# Substitutions in a minibinder against a PIN family toxin

The target was the PIN family toxin component of a toxin-antitoxin system from a Betaproteobacteria bacterium.

Target sequence: MPARQPIVLDCNCWLDLLVFRDPCVEALRALLERGEVIVAICSGMRQELIQVLSRPWIHKRCDPDAVIQDYDRLSSMQTTPHSKAMSLACSDPDDQVFLDLALEARASHLISKDRQLLKLARKSLAQYQLEILSQASPRFQHLCMTWQASSVPKAP

Starting binder sequence: GERILEEARKFMSEEDIEDFREGMRWMLRQEAKSLGGRPLTEEEMEEVQAYVLRFLGLPELFEPVRDYAKEIWREVNREIEEEAAQ

A model of the two together, with the target as the first chain:
Amino acid sequence: MPARQPIVLDCNCWLDLLVFRDPCVEALRALLERGEVIVAICSGMRQELIQVLSRPWIHKRCDPDAVIQDYDRLSSMQTTPHSKAMSLACSDPDDQVFLDLALEARASHLISKDRQLLKLARKSLAQYQLEILSQASPRFQHLCMTWQASSVPKAP
Amino acid sequence: GERILEEARKFMSEEDIEDFREGMRWMLRQEAKSLGGRPLTEEEMEEVQAYVLRFLGLPELFEPVRDYAKEIWREVNREIEEEAAQ
Repeated sequence: MPARQPIVLDCNCWLDLLVFRDPCVEALRALLERGEVIVAICSGMRQELIQVLSRPWIHKRCDPDAVIQDYDRLSSMQTTPHSKAMSLACSDPDDQVFLDLALEARASHLISKDRQLLKLARKSLAQYQLEILSQASPRFQHLCMTWQASSVPKAP
Repeated sequence: GERILEEARKFMSEEDIEDFREGMRWMLRQEAKSLGGRPLTEEEMEEVQAYVLRFLGLPELFEPVRDYAKEIWREVNREIEEEAAQ
């Protein structure tokens, strides 16, 4: 059986998972903990998370080292995306890295609330079979239920 | 103004109030960015407020900061509108 394709989460989605504990990503968190969904990251994304965790109002209310340990444990580090001739460009360079990684890793999904990324969803799906969608969308909830239902039970 | 924070000060230190302000501002600006840089609705602000309050260990419907949260929201929306006019 071919390996399941990875997904990519933007920084806000990771914060929802590891810091804010948003209910909309609880199902995704459970899938990641069981190793049933693979999430790709790169070093630039990790650096961005560290910078966000350094904000005082966040830093004093979490354990940043533990958050980074969970981030590393729940994700798969990829090489930094290289420049490619791509037809998909995002106007926000801070968000371009998520798109570049998703395309290079052949991810099935990129999860983001960013409208500049979401504007690319039709072209991305048509050209690269990459579905871009928001963690706040009903479609995302359905997707997580589909992933849960397709998982093979691991208990004996 | 200072009267808007009078009730909040009964329950929150000045540090907690500053953290609430910084958290609200950061989260509101992140939400606006993710929506393409438009001003936020009151409903969107209320969702952000609930997020920030939960993270700070306060009830999600915490009346003492309600009017202050609206002041911050209006401030951020003015900034967004000013940036869009440039």

All structures and outcomes described here were computed from models of the binding interface, not measured.

## Helix 3 and the end of helix 2

The first variant carried F55V in helix 3 of the starting binder, which served as the initial template. Binder F55 had packed against target V19, F20, W57, I58 and R61. Predicted affinity was lower. Valine still reached target F20 and W57 but lost the rest, probably because it was too short to span this largely hydrophobic patch. Elsewhere, binder E31 and S34 gained polar contacts around target R115, while the hydrogen bond from binder Y51 to target D22 and the salt bridge from binder D16 to target R61 disappeared.

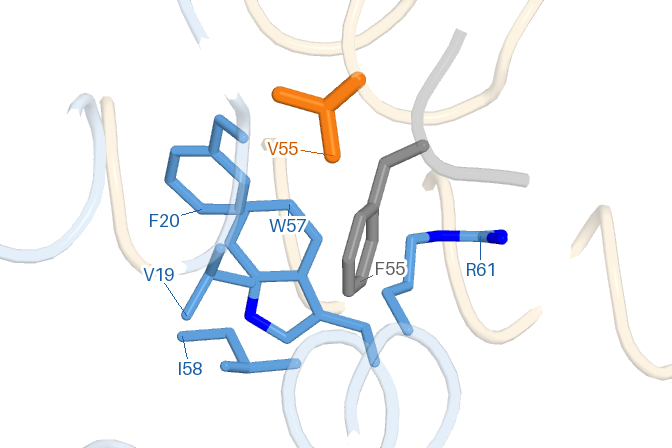
F55V beside target V19, F20, W57, I58 and R61, with the old side chain in gray, the new one in orange and target residues in blue. Only one of the repeated predictions is pictured each time, with dashes for its possible hydrogen bonds; the discussion ignores those that don't recur across predictions.

F55L placed leucine on the same patch. This also lowered predicted affinity, and the variant could not be positioned reliably on the target. Leucine is hydrophobic, but its branched tip may have been a poor substitute for a flat ring.

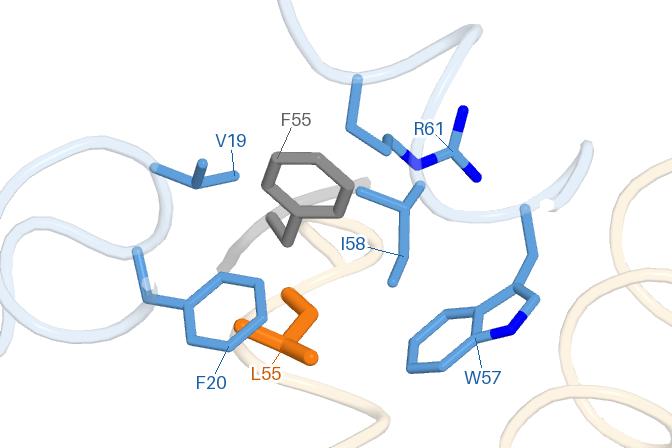
F55L with target V19, F20, W57, I58 and R61.

The next variant combined L35I in helix 2 with L56Q in helix 3. Binder L35 had only grazed target R115, and binder L56 had rested against target R61. Predicted affinity fell sharply, and no dependable binding arrangement emerged. Isoleucine is less favorable in a helix than leucine, and glutamine offers less nonpolar surface, but the two effects could not be separated.

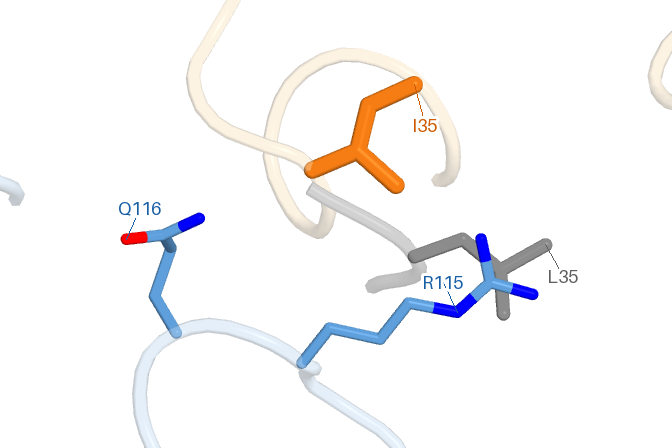
L35I near target R115 and Q116.

## The surface around target W57

W26L altered the helix 2 tryptophan that lay against target L15, F20, V52, R55 and W57. The variant had much lower predicted affinity, and its placement was uncertain. The broad indole ring probably covered a surface that leucine was too small to fill.

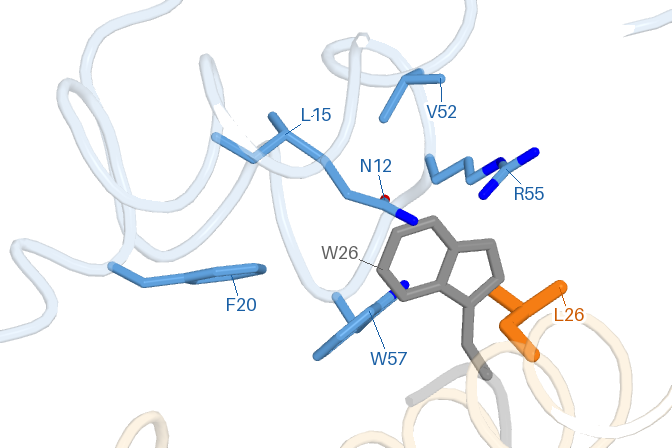
W26L among target N12, L15, F20, V52, R55 and W57.

D19W replaced a helix 2 aspartate that packed against target W57, K60 and R61 and formed salt bridges with the two basic residues. A large drop in predicted affinity followed, with no trustworthy model of the complex. Tryptophan removed the complementary charge, and its bulk may have been hard to accommodate.

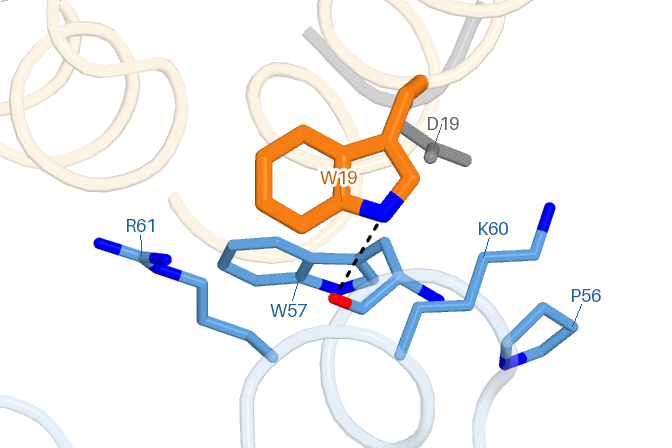
D19W beside target P56, W57, K60 and R61.

F55E exchanged the binder ring lying between target V19, F20, W57, I58 and R61 for an acid. Predicted affinity was far lower, and the binding mode was unresolved. Although target R61 offered a positive charge, burying a carboxylate among the other, nonpolar residues was probably costly.

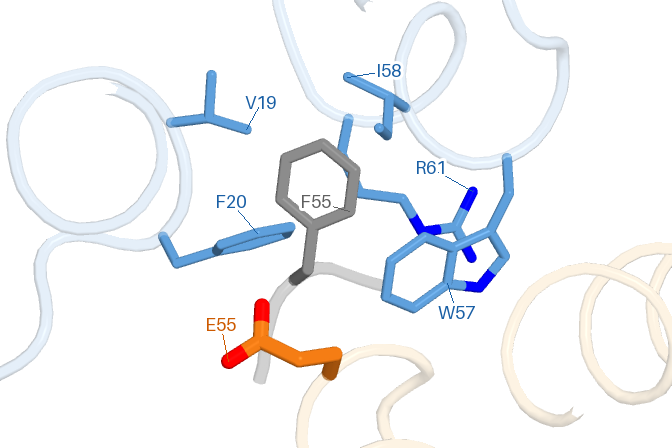
F55E with target V19, F20, W57, I58 and R61.

F55M offered that patch a flexible, nonpolar chain in place of the ring. Predicted affinity decreased, though less than with glutamate, and the geometry was again uncertain. Taken with valine and leucine, this suggested that hydrophobicity helped here but that the shape of phenylalanine also mattered.

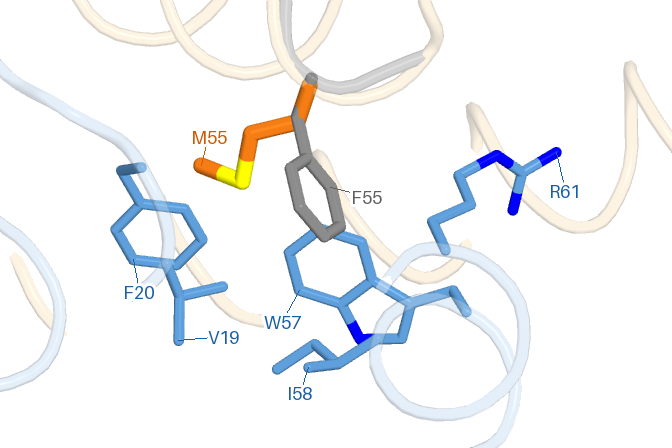
F55M, laid onto the template's pose, with target V19, F20, W57, I58 and R61.

D19Q substituted a neutral amide for the binder aspartate paired with target K60 and R61. The result was much lower predicted affinity, without a reliable bound structure. Glutamine can make hydrogen bonds but not salt bridges, and its longer chain may also have fitted poorly.

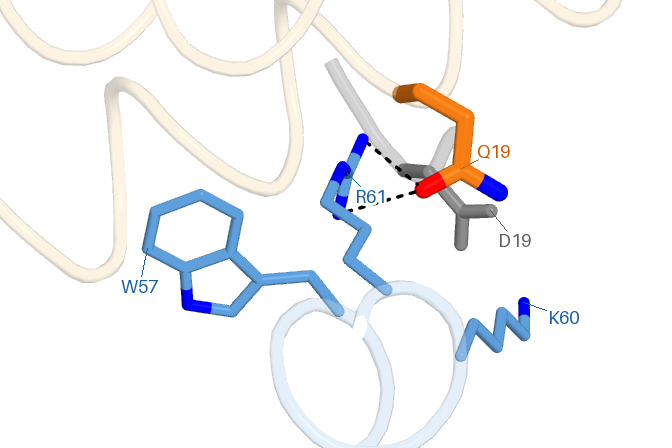
D19Q facing target W57, K60 and R61.

## Around target F20 and on the binder's periphery

R54I changed a helix 3 arginine that had only brushed target F20, R21, D22 and P23. Predicted affinity was higher, and this variant became the template. Isoleucine made no persistent contact with the target. Elsewhere, binder K33 gained a salt bridge to target D95, while binder D16 lost its bridge to target R61 and binder D19 no longer packed against target K60. These contacts did not clearly explain the gain, which may have been indirect.

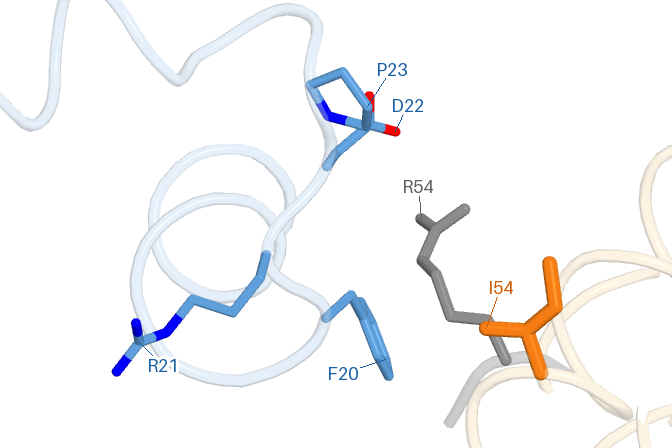
R54I near target F20, R21, D22 and P23.

On this template, F55W enlarged the binder ring that contacted target V19, F20, W57, I58 and R61. Predicted affinity dropped steeply, and the variant could not be placed with confidence. Aromatic character alone was apparently insufficient, and the indole was probably too large or wrongly shaped for the site.

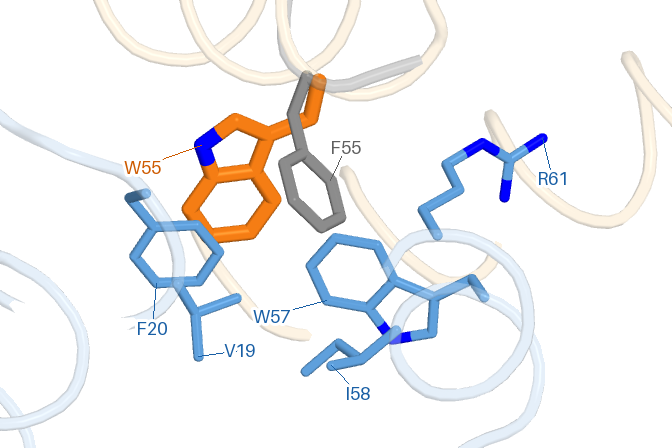
F55W, laid onto the template's pose, with target V19, F20, W57, I58 and R61.

Q30R replaced a helix 2 glutamine that was hydrogen-bonded to target N12. Predicted affinity rose, and the substitution was carried forward with R54I. The arginine packed against target N12 and formed a salt bridge with target D16. The reach and geometry of its guanidinium group probably allowed this pairing, which seemed to outweigh the nearby like charge of target K113.

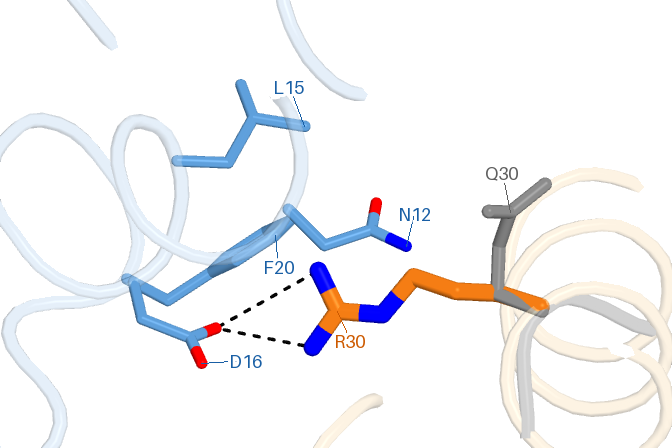
Q30R with target N12, L15, D16 and F20.

K70E reversed the charge of a helix 4 residue that had no lasting contact with the target. Predicted affinity was essentially unchanged, and the template kept its lysine. The glutamate made no steady contact either, consistent with a position outside the interface.

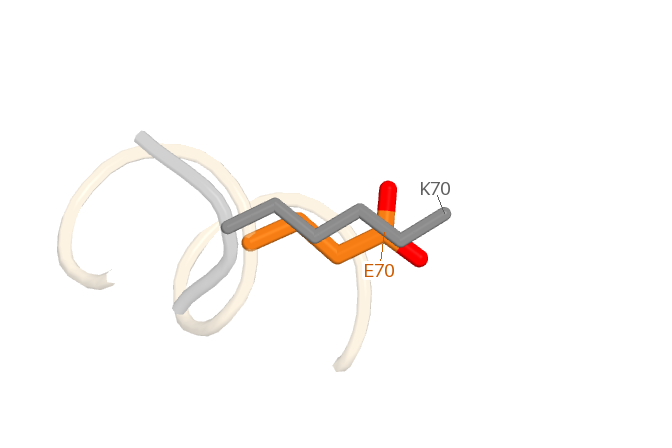
K70E, with no target residue close enough to be drawn.

Y51I and L56M were introduced together in helix 3. Binder Y51 had packed against target F20 and D22 and hydrogen-bonded to the latter, while binder L56 had leaned on target R61. The pair gave far lower predicted affinity. Isoleucine made only glancing contact with target F20, as did methionine with target R61. The rest of the interface shifted too: binder R30 and V52 gained packing against target F20 and W57, respectively, but binder W26 left target L15 and binder E15 lost its salt bridge to target K60. Removing the tyrosine ring and hydroxyl was a plausible cause, although methionine may have contributed.

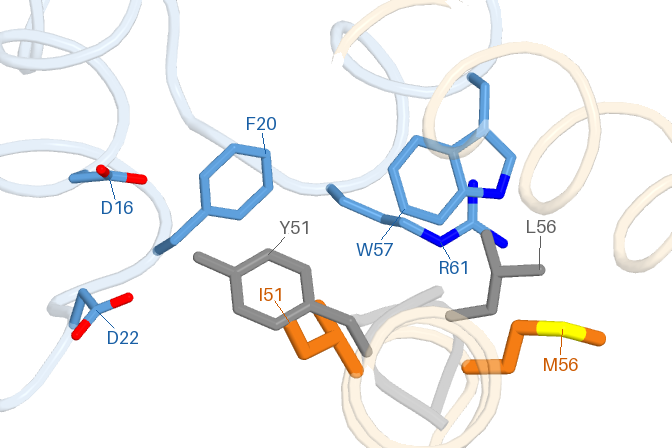
Y51I and L56M with target D16, F20, D22, W57 and R61.

Another variant paired W26S with Y51R, replacing the binder tryptophan on target L15, F20, V52, R55 and W57 and the binder tyrosine on target F20 and D22. Predicted affinity was greatly reduced, and no credible complex was obtained. Both rings had contacted target F20, so much of its cover was probably lost. The earlier W26L result suggested that removing the tryptophan could have been enough, leaving the effect of the arginine unknown.

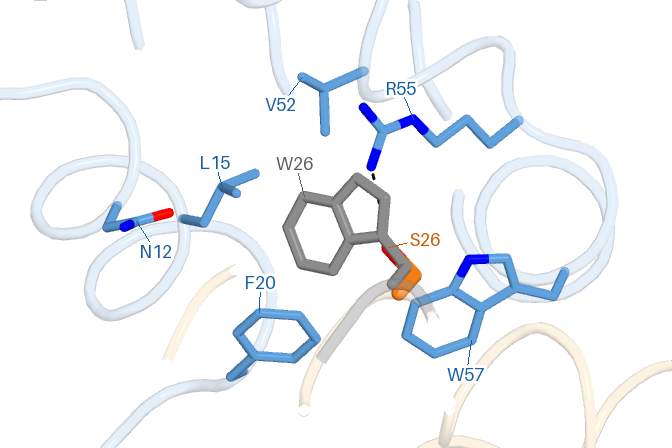
W26S among target N12, L15, F20, V52, R55 and W57.

## The charged contacts along helix 2

R30K was combined with L56M. Binder R30 had contacted target N12 and paired with target D16, and binder L56 had packed against target R61. Predicted affinity was far below that of the template. Lysine stayed against target N12 but made no salt bridge to target D16, while methionine kept the contact with target R61. Binder K33 also traded target D114 for D94. The shorter lysine may have been unable to reproduce the arginine's pairing, but L56M appeared in both this variant and the Y51I variant and could have shared responsibility.

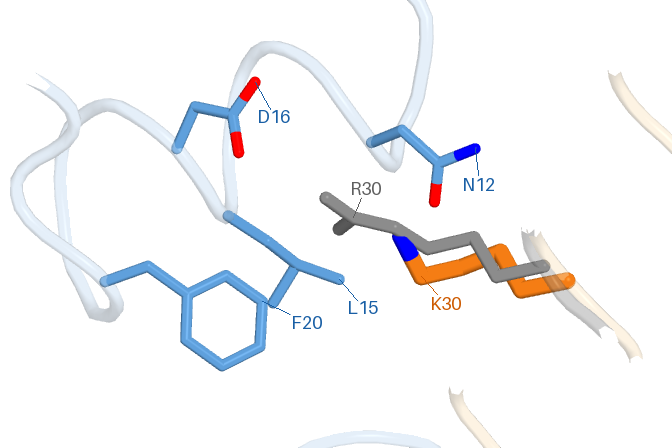
R30K with target N12, L15, D16 and F20.

E15S in helix 2 was tested together with G37R in the loop that follows it. Binder E15 had formed a salt bridge with target K60, whereas binder G37 had no stable target contact. The variant showed higher predicted affinity, and both substitutions entered the template. Serine hydrogen-bonded to target K60, and arginine formed a salt bridge with target D92, already a partner of binder K33. The pair may have helped by extending contact with this acidic region while keeping a polar link to target K60, but neither substitution was tested alone.

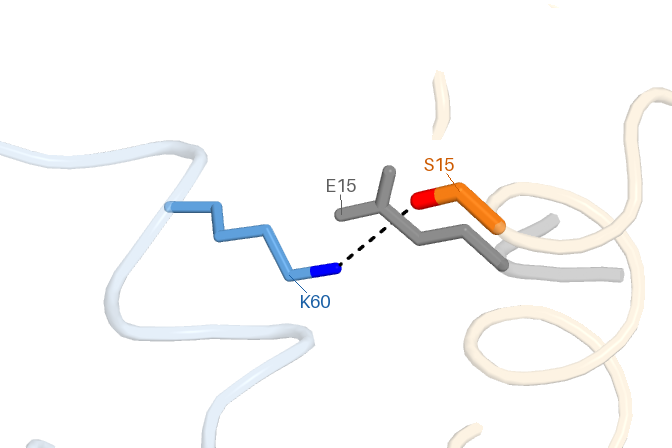
E15S beside target K60.

D19A shortened the binder aspartate that packed against target W57 and R61 and bridged to target K60 and R61. Predicted affinity was lower, so the aspartate was retained. Alanine packed against target W57 and K60 without the salt bridges. Binder D16 took up a bridge to target K60, binder E22 and F55 gained hydrogen bonds to target W57 and R61, respectively, and binder L56 lost its packing on target R61. The decline was milder than with glutamine or tryptophan, albeit on a later template, perhaps because a small side chain let its neighbors partly compensate.

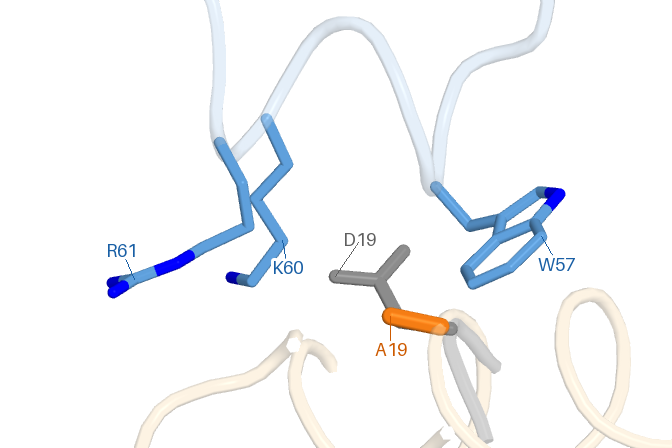
D19A facing target W57, K60 and R61.

## The complete interface

The best design carried E15S, Q30R, G37R and R54I. Its interface was modelled with confidence, and its predicted affinity was much higher than that of the starting binder.

Final binder sequence: GERILEEARKFMSESDIEDFREGMRWMLRREAKSLGRRPLTEEEMEEVQAYVLIFLGLPELFEPVRDYAKEIWREVNREIEEEAAQ

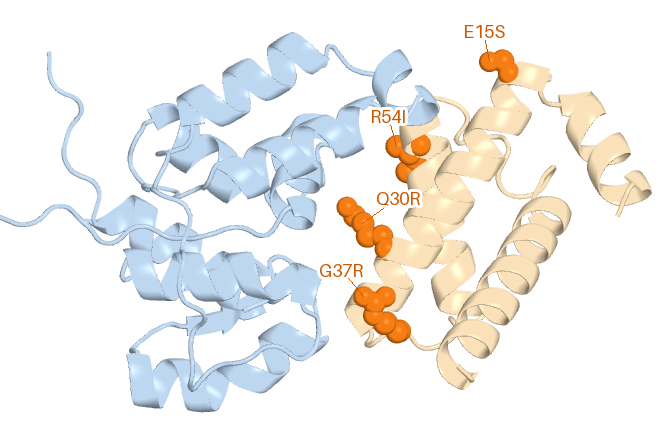
The whole final complex, with the target in pale blue, the binder in pale orange and the side chains that differ from the start as orange spheres.

The predictions favored an aromatic core over target F20 and W57, with tryptophan at binder position 26 and phenylalanine at 55, supported by binder M27. They also favored keeping binder Y51, which packed against target F20 and hydrogen-bonded to target D16 and D22, and binder L56 against target R61, although these two were only changed in pairs.

Around this core, the models preferred complementary charges: aspartate at binder position 19 for target K60 and R61, and arginine at 30 for target D16. Binder K33 paired with target D92, D95 and D114, and binder S34 made a backbone hydrogen bond with target R115. Serine at binder position 15 and arginine at 37 were favored as a pair, and isoleucine was preferred to arginine at 54 despite making no steady contact. The predictions argued against shrinking binder W26, neutralizing or enlarging binder D19, and replacing binder F55 with an aliphatic, acidic or larger aromatic side chain.